Student: What is the target, and where does the binder sit on it?

Tutor: It is a bacterial ABC transporter, possibly just one domain of it. The site spans a helical stretch, the neighboring strands and their loops. Structures and binding outcomes here all come from computation, not measurement.

Student: The binder is a nanobody, and I'll number each chain sequentially.

Target: MQYQLVLQVPADSLEGFDALLEFEDRLISELAGAGDVDGHDFGSGEINFFIITANPNLAFERCVDLLSHVGLLHHVVAAYRSLNSDEYSVVWPKTFHGEFNVA

Starting nanobody: QVQLQESGGGLVQAGGSLRLSCAASGNTSSITAMGWYRQAPGKEREFVAGIYGDATLYADSVKGRFTISRDNAKNTVYLQMNSLKPEDTAVYYCAALASGELEIYWGQGTQVTVSS

Co-folded model of the target and the binder:
């Protein structure tokens, strides 16, 4: 079964277009076949990075060191859905409460 | 296949104002973000301001002095530059991101010169 994992960060957390594209390239490397980066989009004050994966928890685990290195681990919300559903399950942060949306 | 064309550059005294425009053409429906970079002689190109969806972002060096805005009907972004300083002298480039692409589209650049 395939899932969409979303890494959602504040729009101001990656300065400039080149930082955004470099982060996306690093995601491809860190996933190492655990998922395929499907691109990015912009929401209401957020950047969303989309990853198609059979194992969203494993895919997120592969991204943790990168997120920490660039200072995003404490700002990111990671959530996934099956490709057959619009309902998201939040993986990170563990203290997440509220509604996760992709605008 | 996005093309960007800047205009509005020129010579201005320190403390003055200029307004830059960037018109996008081609596959403009694919554009997800637009913004401005600048490059002074002998320096690397640096981010100035951007519109990402409905959010705006500014480099610290221009916060409070520059304002980016967009006219979606014309696929045009503007950079209003107030309280200009000699340090703002540079070639200003319009930049865009497009959906599904991993590269930045660049304009040809417009020169801004701020004299003391």
């Amino acid at each position: 079964m395939q899932y969409q994992l979303v890494l959602q960060v504040p729009a101001d957390s990656l300065e400039g277009f080149d930082a955004l594209l470099e982060f996306e390239d690093r995601l491809i490397s860190e996933l190492a076949g655990a998922g395929d980066v499907d691109g990015h989009d912009f929401g209401s004050g957020e950047i969303n990075f989309f990853i198609i994966t059979a194992n969203p928890n494993l895919a997120f685990e592969r991204c943790v060191d990168l997120l920490s290195h660039v200072g995003l681990l404490h700002h990111v919300v990671a959530a996934y859905r099956s490709l057959n559903s619009d309902e998201y399950s939040v993986v990170w942060p563990k203290t997440f409460h509220g509604e996760f949306n992709v605008a | 296949q996005v093309q960007l064309q800047e205009s509005g550059g020129g010579l201005v005294q320190a403390g003055g104002s200029l307004r830059l425009s960037c018109a996008a053409s081609g596959n403009t429906s694919s554009i997800t973000a637009m913004g401005w970079y600048r490059q002074a002689p002998g320096k690397e190109r640096e981010f100035v301001a951007g519109i990402y969806g409905d959010a705006t972002l500014y480099a610290d060096s221009v916060k409070g002095r520059f304002t980016i805005s967009r006219d979606n009907a014309k696929n045009t972004v503007y950079l209003q530059m107030n309280s200009l300083k000699p340090e703002d002298t540079a070639v200003y480039y319009c930049a865009a991101l497009a959906s599904g692409e991993l590269e930045i589209y660049w304009g040809q650049g417009t020169q801004v010169t701020v004299s003391s």

The first variant is A33N/L97F. Binder A33, in CDR1, rests on target F17 and F42, and L97, in CDR3, on target F17, L20 and L21. How does it fare?

Tutor: Predicted affinity is far lower, and no reliable pose emerges. A polar amide may suit this hydrophobic patch poorly, or the new ring may crowd it. The starting design remains our reference.

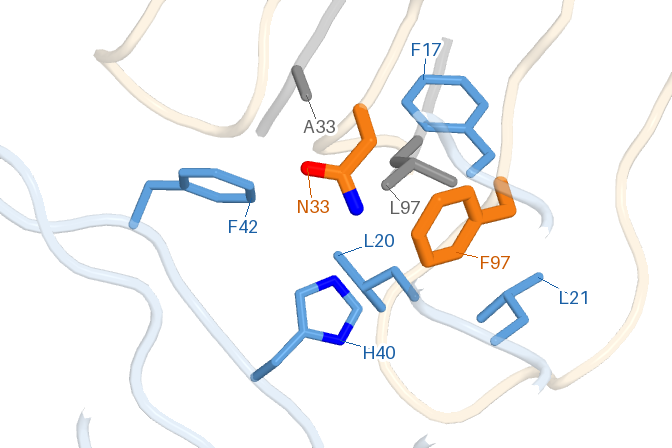
A33N/L97F near target F17, L20, L21 and F42, with old side chains gray, new ones orange and target residues blue. Only one of the repeated predictions is pictured each time, with dashes for its possible hydrogen bonds; only those that persist from model to model count as bonds in the text.

Student: What about A33Y/G35I/A95V? Like A33, binder A95 in CDR3 lies against target F17, which G35 in CDR1 only grazes.

Tutor: It underperforms badly in silico, with no dependable binding mode. All three substitutions add bulk around target F17, so crowding is plausible.

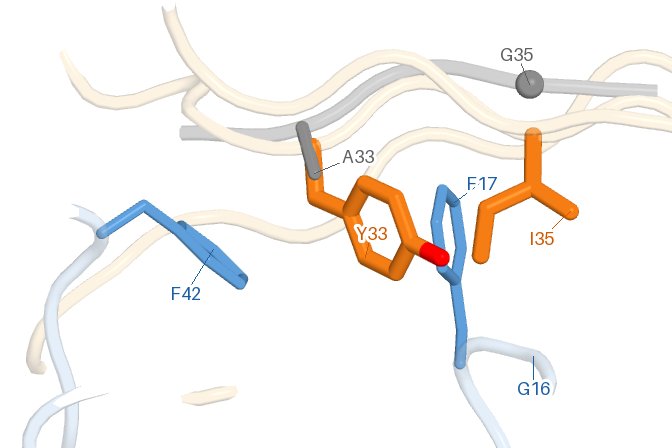
A33Y and G35I placed on the reference pose, beside target G16, F17 and F42.

Student: And G35M/L97E, replacing that glycine beside target F17 and the leucine on the hydrophobic patch?

Tutor: The pair is expected to hurt greatly, and the complex cannot be placed with confidence. Burying a carboxylate is costly, and methionine may not fit where glycine does.

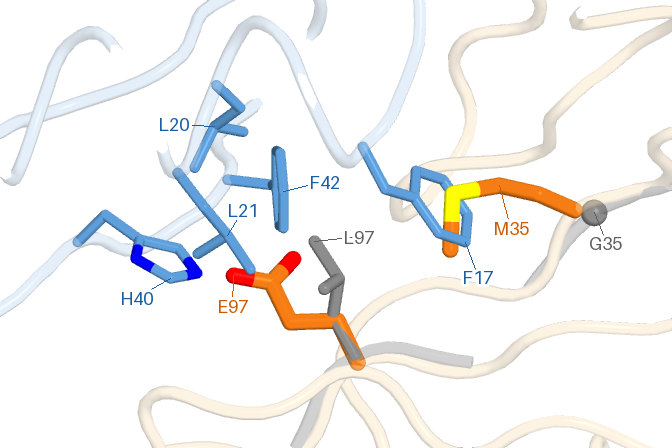
G35M/L97E placed on the reference pose, near target F17, L20 and L21.

Student: How about G35R/Y52F/L97K? Besides those two positions, it changes binder Y52 in CDR2, which contacts target F17 and F42 and hydrogen-bonds to the target's G16 backbone.

Tutor: Predicted affinity is much lower, without a trustworthy pose. Long charged side chains probably clash with the nonpolar surface, and phenylalanine lacks tyrosine's hydroxyl. We cannot separate these effects.

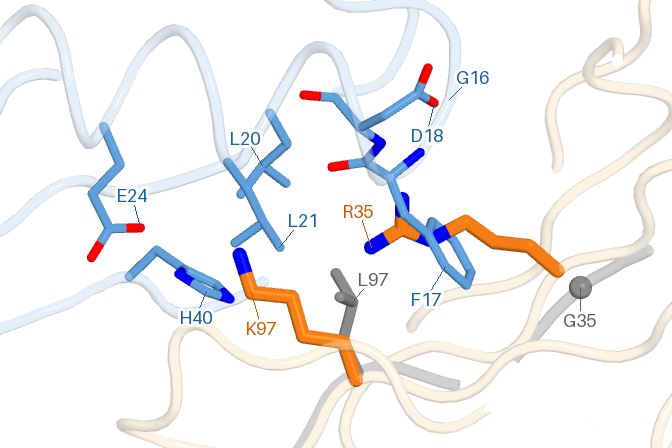
G35R and L97K placed on the reference pose, near target F17, D18, L20 and L21.

Student: What does L102R do? This CDR3 leucine leans on target E24.

Tutor: It outperforms the reference in silico. The arginine still lies against target E24 and forms salt bridges with both E24 and D25, although binder Y37 loses some contact with target D18. A positive charge likely suits this acidic part of the helix better than leucine. This variant becomes the reference.

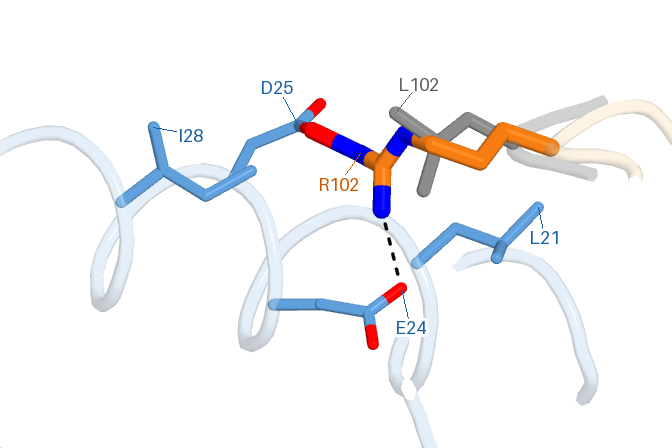
L102R beside target L21, E24, D25 and I28.

Student: Then A33V/D54L? Binder A33 sits on target F17 and F42, while D54 in CDR2 now just brushes target G43 and S44.

Tutor: Predicted affinity is far lower. Valine touches the same phenylalanines and leucine skims target S44, so the contacts don't explain the drop. We keep the reference.

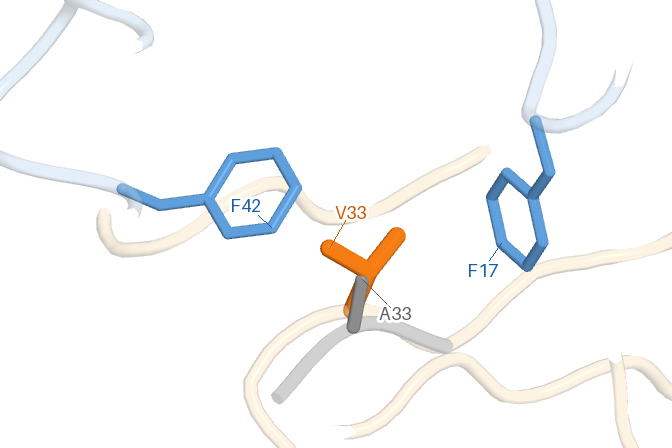
A33V beside target F17 and F42.

Student: What of Y52W/L57F? Binder Y52 has its aromatic contacts and its bond to the target's G16 backbone, and L57, also in CDR2, lies on target D12 and E15.

Tutor: This variant underperforms in silico. Tryptophan keeps target F17 and F42 and reaches A11, but its backbone hydrogen bond moves from G16 to A11. Phenylalanine gains target A11 and gives up E15. The larger rings may fit this loop less well.

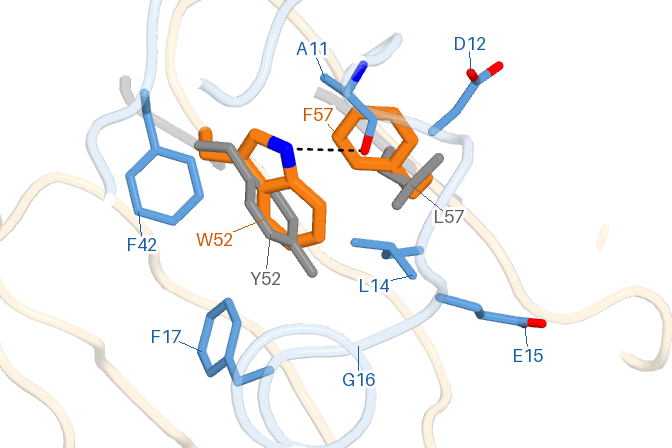
Y52W/L57F among target A11, D12, E15, G16, F17 and F42.

Student: And Y58R/L97R/I104S? Binder Y58 in CDR2 hardly meets target E15. In CDR3, L97 and I104 both cover target F17 and L21, and I104 also touches target D18.

Tutor: These are expected to hurt severely, and no convincing pose appears. Removing both hydrophobic side chains from the target's F17 and L21 is the likeliest cause.

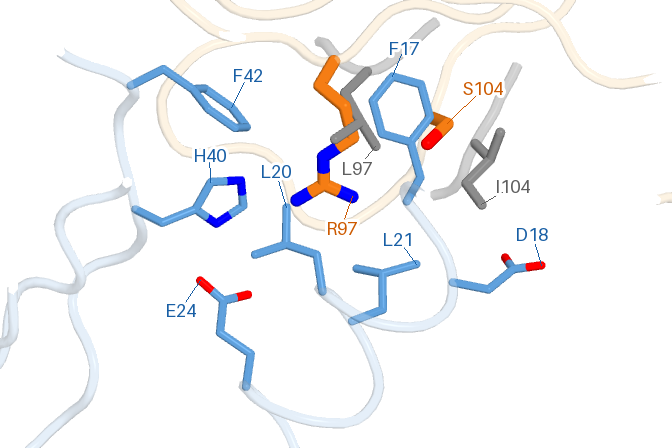
L97R and I104S near target F17, D18, L20 and L21.

Student: What happens with S99D? That CDR3 serine has no lasting contact with the target.

Tutor: Predicted affinity is essentially unchanged. The aspartate finds no steady partner either, which probably explains why. The reference stays.

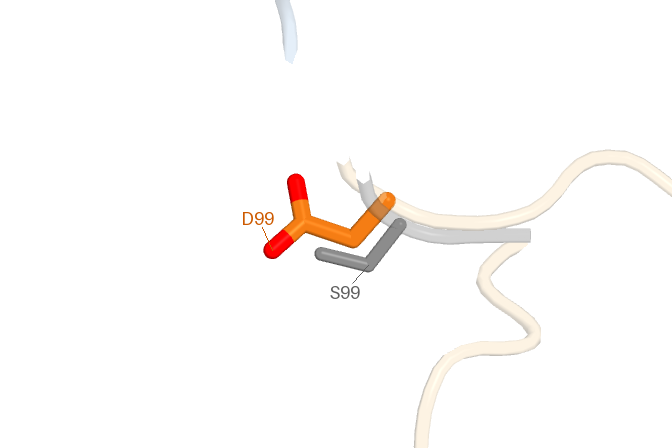
S99D, with no target residue close enough to be drawn.

Student: How does T56P/L57I do in CDR2? Binder T56 makes no consistent contact, and L57 rests on target D12 and E15.

Tutor: Predicted affinity is higher. Isoleucine keeps both contacts and adds target A11, while proline stays clear of the target. Binder Y52 gains contact with target A11 and a hydrogen bond to the L14 backbone, and binder Y37 settles against target D18 again. Proline may stiffen the loop, or isoleucine may fit more snugly. Both carry forward in the new reference.

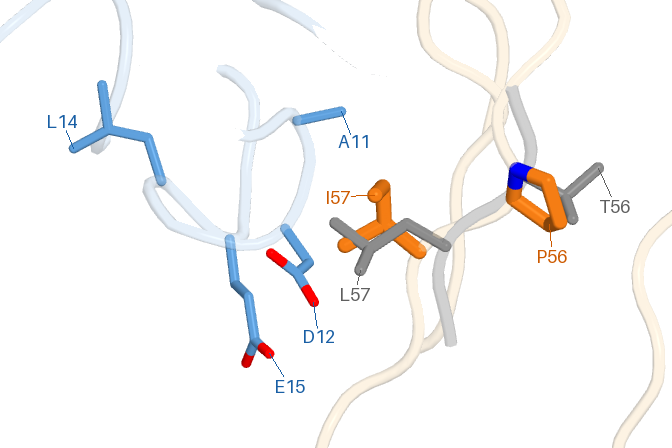
T56P/L57I beside target A11, D12, L14 and E15.

Student: What about Y52L/G53V/A96V? Binder Y52 now touches target A11, F17, F42 and I47 and bonds to the backbone at L14 and G16. G53 in CDR2 grazes target F42, and A96 in CDR3 grazes target F17.

Tutor: The combination is expected to hurt. Leucine preserves the nonpolar contacts but cannot make the hydrogen bonds, a plausible cost. Binder V53 leans on target F42 and V96 stays marginal, and either could contribute.

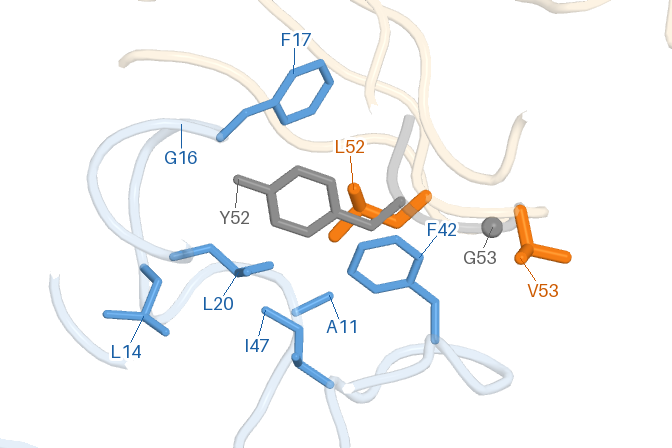
Y52L and G53V near target A11, L14, G16, F17, F42 and I47.

Student: And S99D on this reference, where the serine still has no regular partner?

Tutor: It performs about the same in silico. The aspartate only brushes target H40, apparently too lightly to matter, and is not kept.

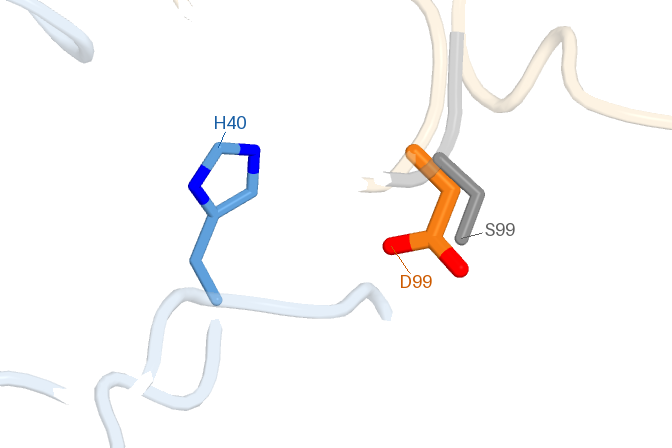
S99D near target H40.

Student: What about T32G/S99D/G100R? Binder T32 in CDR1 rests on target F42, while S99 and G100 in CDR3 have no stable contacts.

Tutor: Together they are expected to help. Binder R100 forms a salt bridge with target D38, lies on F50 and pairs backbone to backbone with H40. Binder A98 also bonds to target H40 through backbone, and L97 gains target L20 and H40, though I104 leaves target D18. G32 largely lets go of target F42, and D99 sits against the like-charged target D41.

CDR3 thus appears to fasten onto the target's strand. Since S99D alone is neutral, arginine is a plausible driver, but no variant isolates it. All three enter the reference.

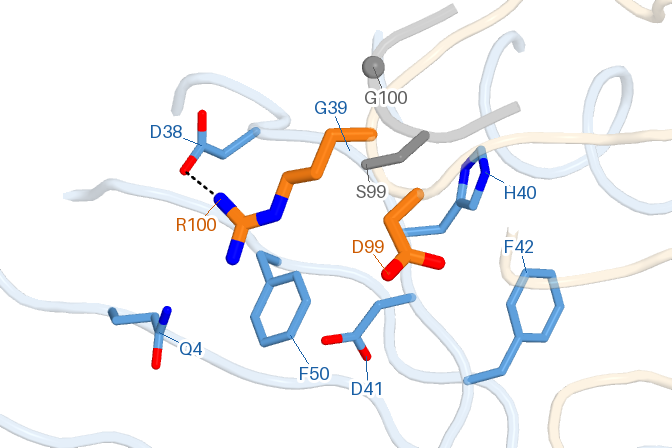
G100R and S99D beside target D38, H40, D41 and F50.

Student: How about G32Y/I57Y/A98L? Binder G32 skims target F42, I57 covers target A11, D12 and E15, and A98 has that backbone bond to target H40.

Tutor: It underperforms by a wide margin in silico, and the pose shifts. Binder Y32 bonds to target H40 and touches F42, but Y57 retains only target A11 and L98 loses steady contact. Binder A33 also leaves target F42, and Y52 loses target A11 and L14. The added bulk may push the nanobody out of position.

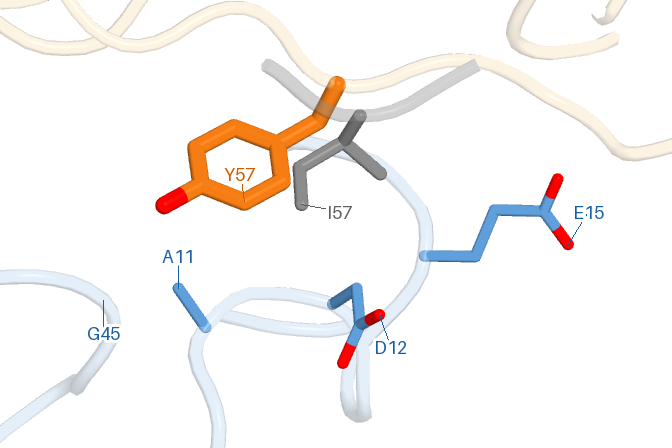
I57Y near target A11, D12, E15 and G45.

Student: And Y52R/Y58G? Binder Y52 links the target's phenylalanines to the loop backbone at L14 and G16, while Y58 hardly reaches target E15.

Tutor: Predicted affinity is lower. Arginine bonds to the target backbone at A11, S13, L14 and G16 and keeps F42 and I47, but no longer packs against A11 or F17. Binder G58 remains peripheral, and E101 loses a backbone bond to target H40. Extra hydrogen bonds may not replace the ring's fit, though the glycine could also loosen CDR2.

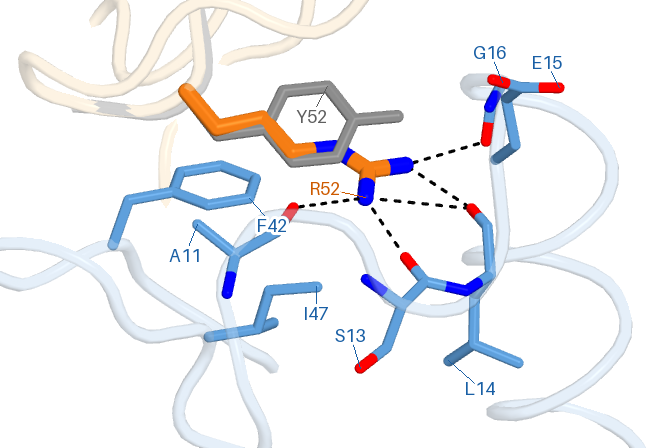
Y52R among target A11, S13, L14, G16, F42 and I47.

Student: What does Y52D do, replacing that same tyrosine and its ring and backbone contacts?

Tutor: It is expected to hurt a great deal. The pose moves, and the aspartate touches only target F42. Binder I57 slips off target D12, and L97 off target L20 and H40. A short, charged side chain probably can neither fill the hydrophobic space nor reach the loop backbone.

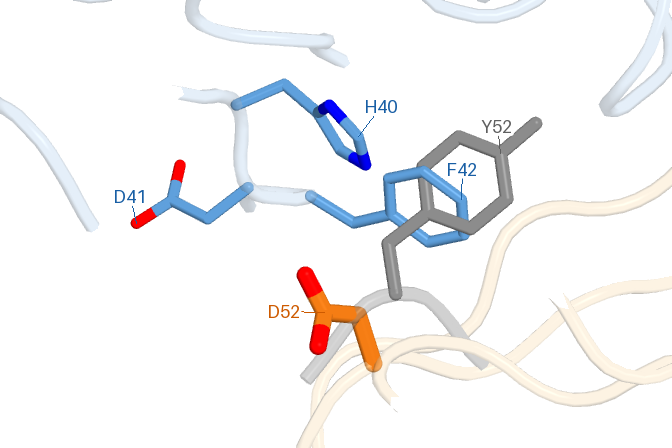
Y52D near target H40, D41 and F42, with the earlier binder laid onto the new pose.

Student: Which design comes out best overall?

Tutor: The one carrying T32G/T56P/L57I/S99D/G100R/L102R. Its predicted affinity is far higher than the starting design's, and its interface is modelled with confidence.

Final nanobody: QVQLQESGGGLVQAGGSLRLSCAASGNTSSIGAMGWYRQAPGKEREFVAGIYGDAPIYADSVKGRFTISRDNAKNTVYLQMNSLKPEDTAVYYCAALADREREIYWGQGTQVTVSS

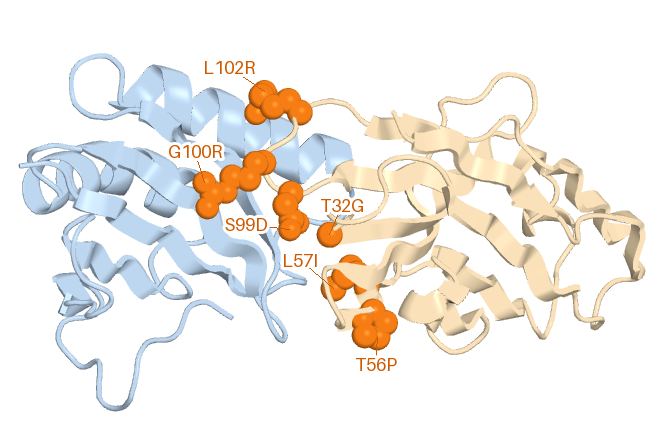
The final complex, with the target pale blue, the binder pale orange and side chains that differ from the start as orange spheres.

Student: So what does this target want from a binder?

Tutor: The predictions favor a close hydrophobic fit around target F17, L20, L21 and F42, with small binder residues at 33, 35 and 95 and aliphatic ones at 97 and 104. They favor tyrosine at binder 52, offering both a ring for the phenylalanines and a hydroxyl for the loop backbone. Beside it, P56 and I57 do well as a pair, and framework Y37 hydrogen-bonds to target D18 and the F17 backbone throughout the improved designs.

At the acidic rim, they favor arginine at binder 102 for target E24 and D25, and probably at 100 for target D38, with the CDR3 backbone lying along target H40. They disfavor replacing Y52, putting charge at 97, and adding bulk around target F17 or at binder 57, although most of those warnings rest on combined substitutions.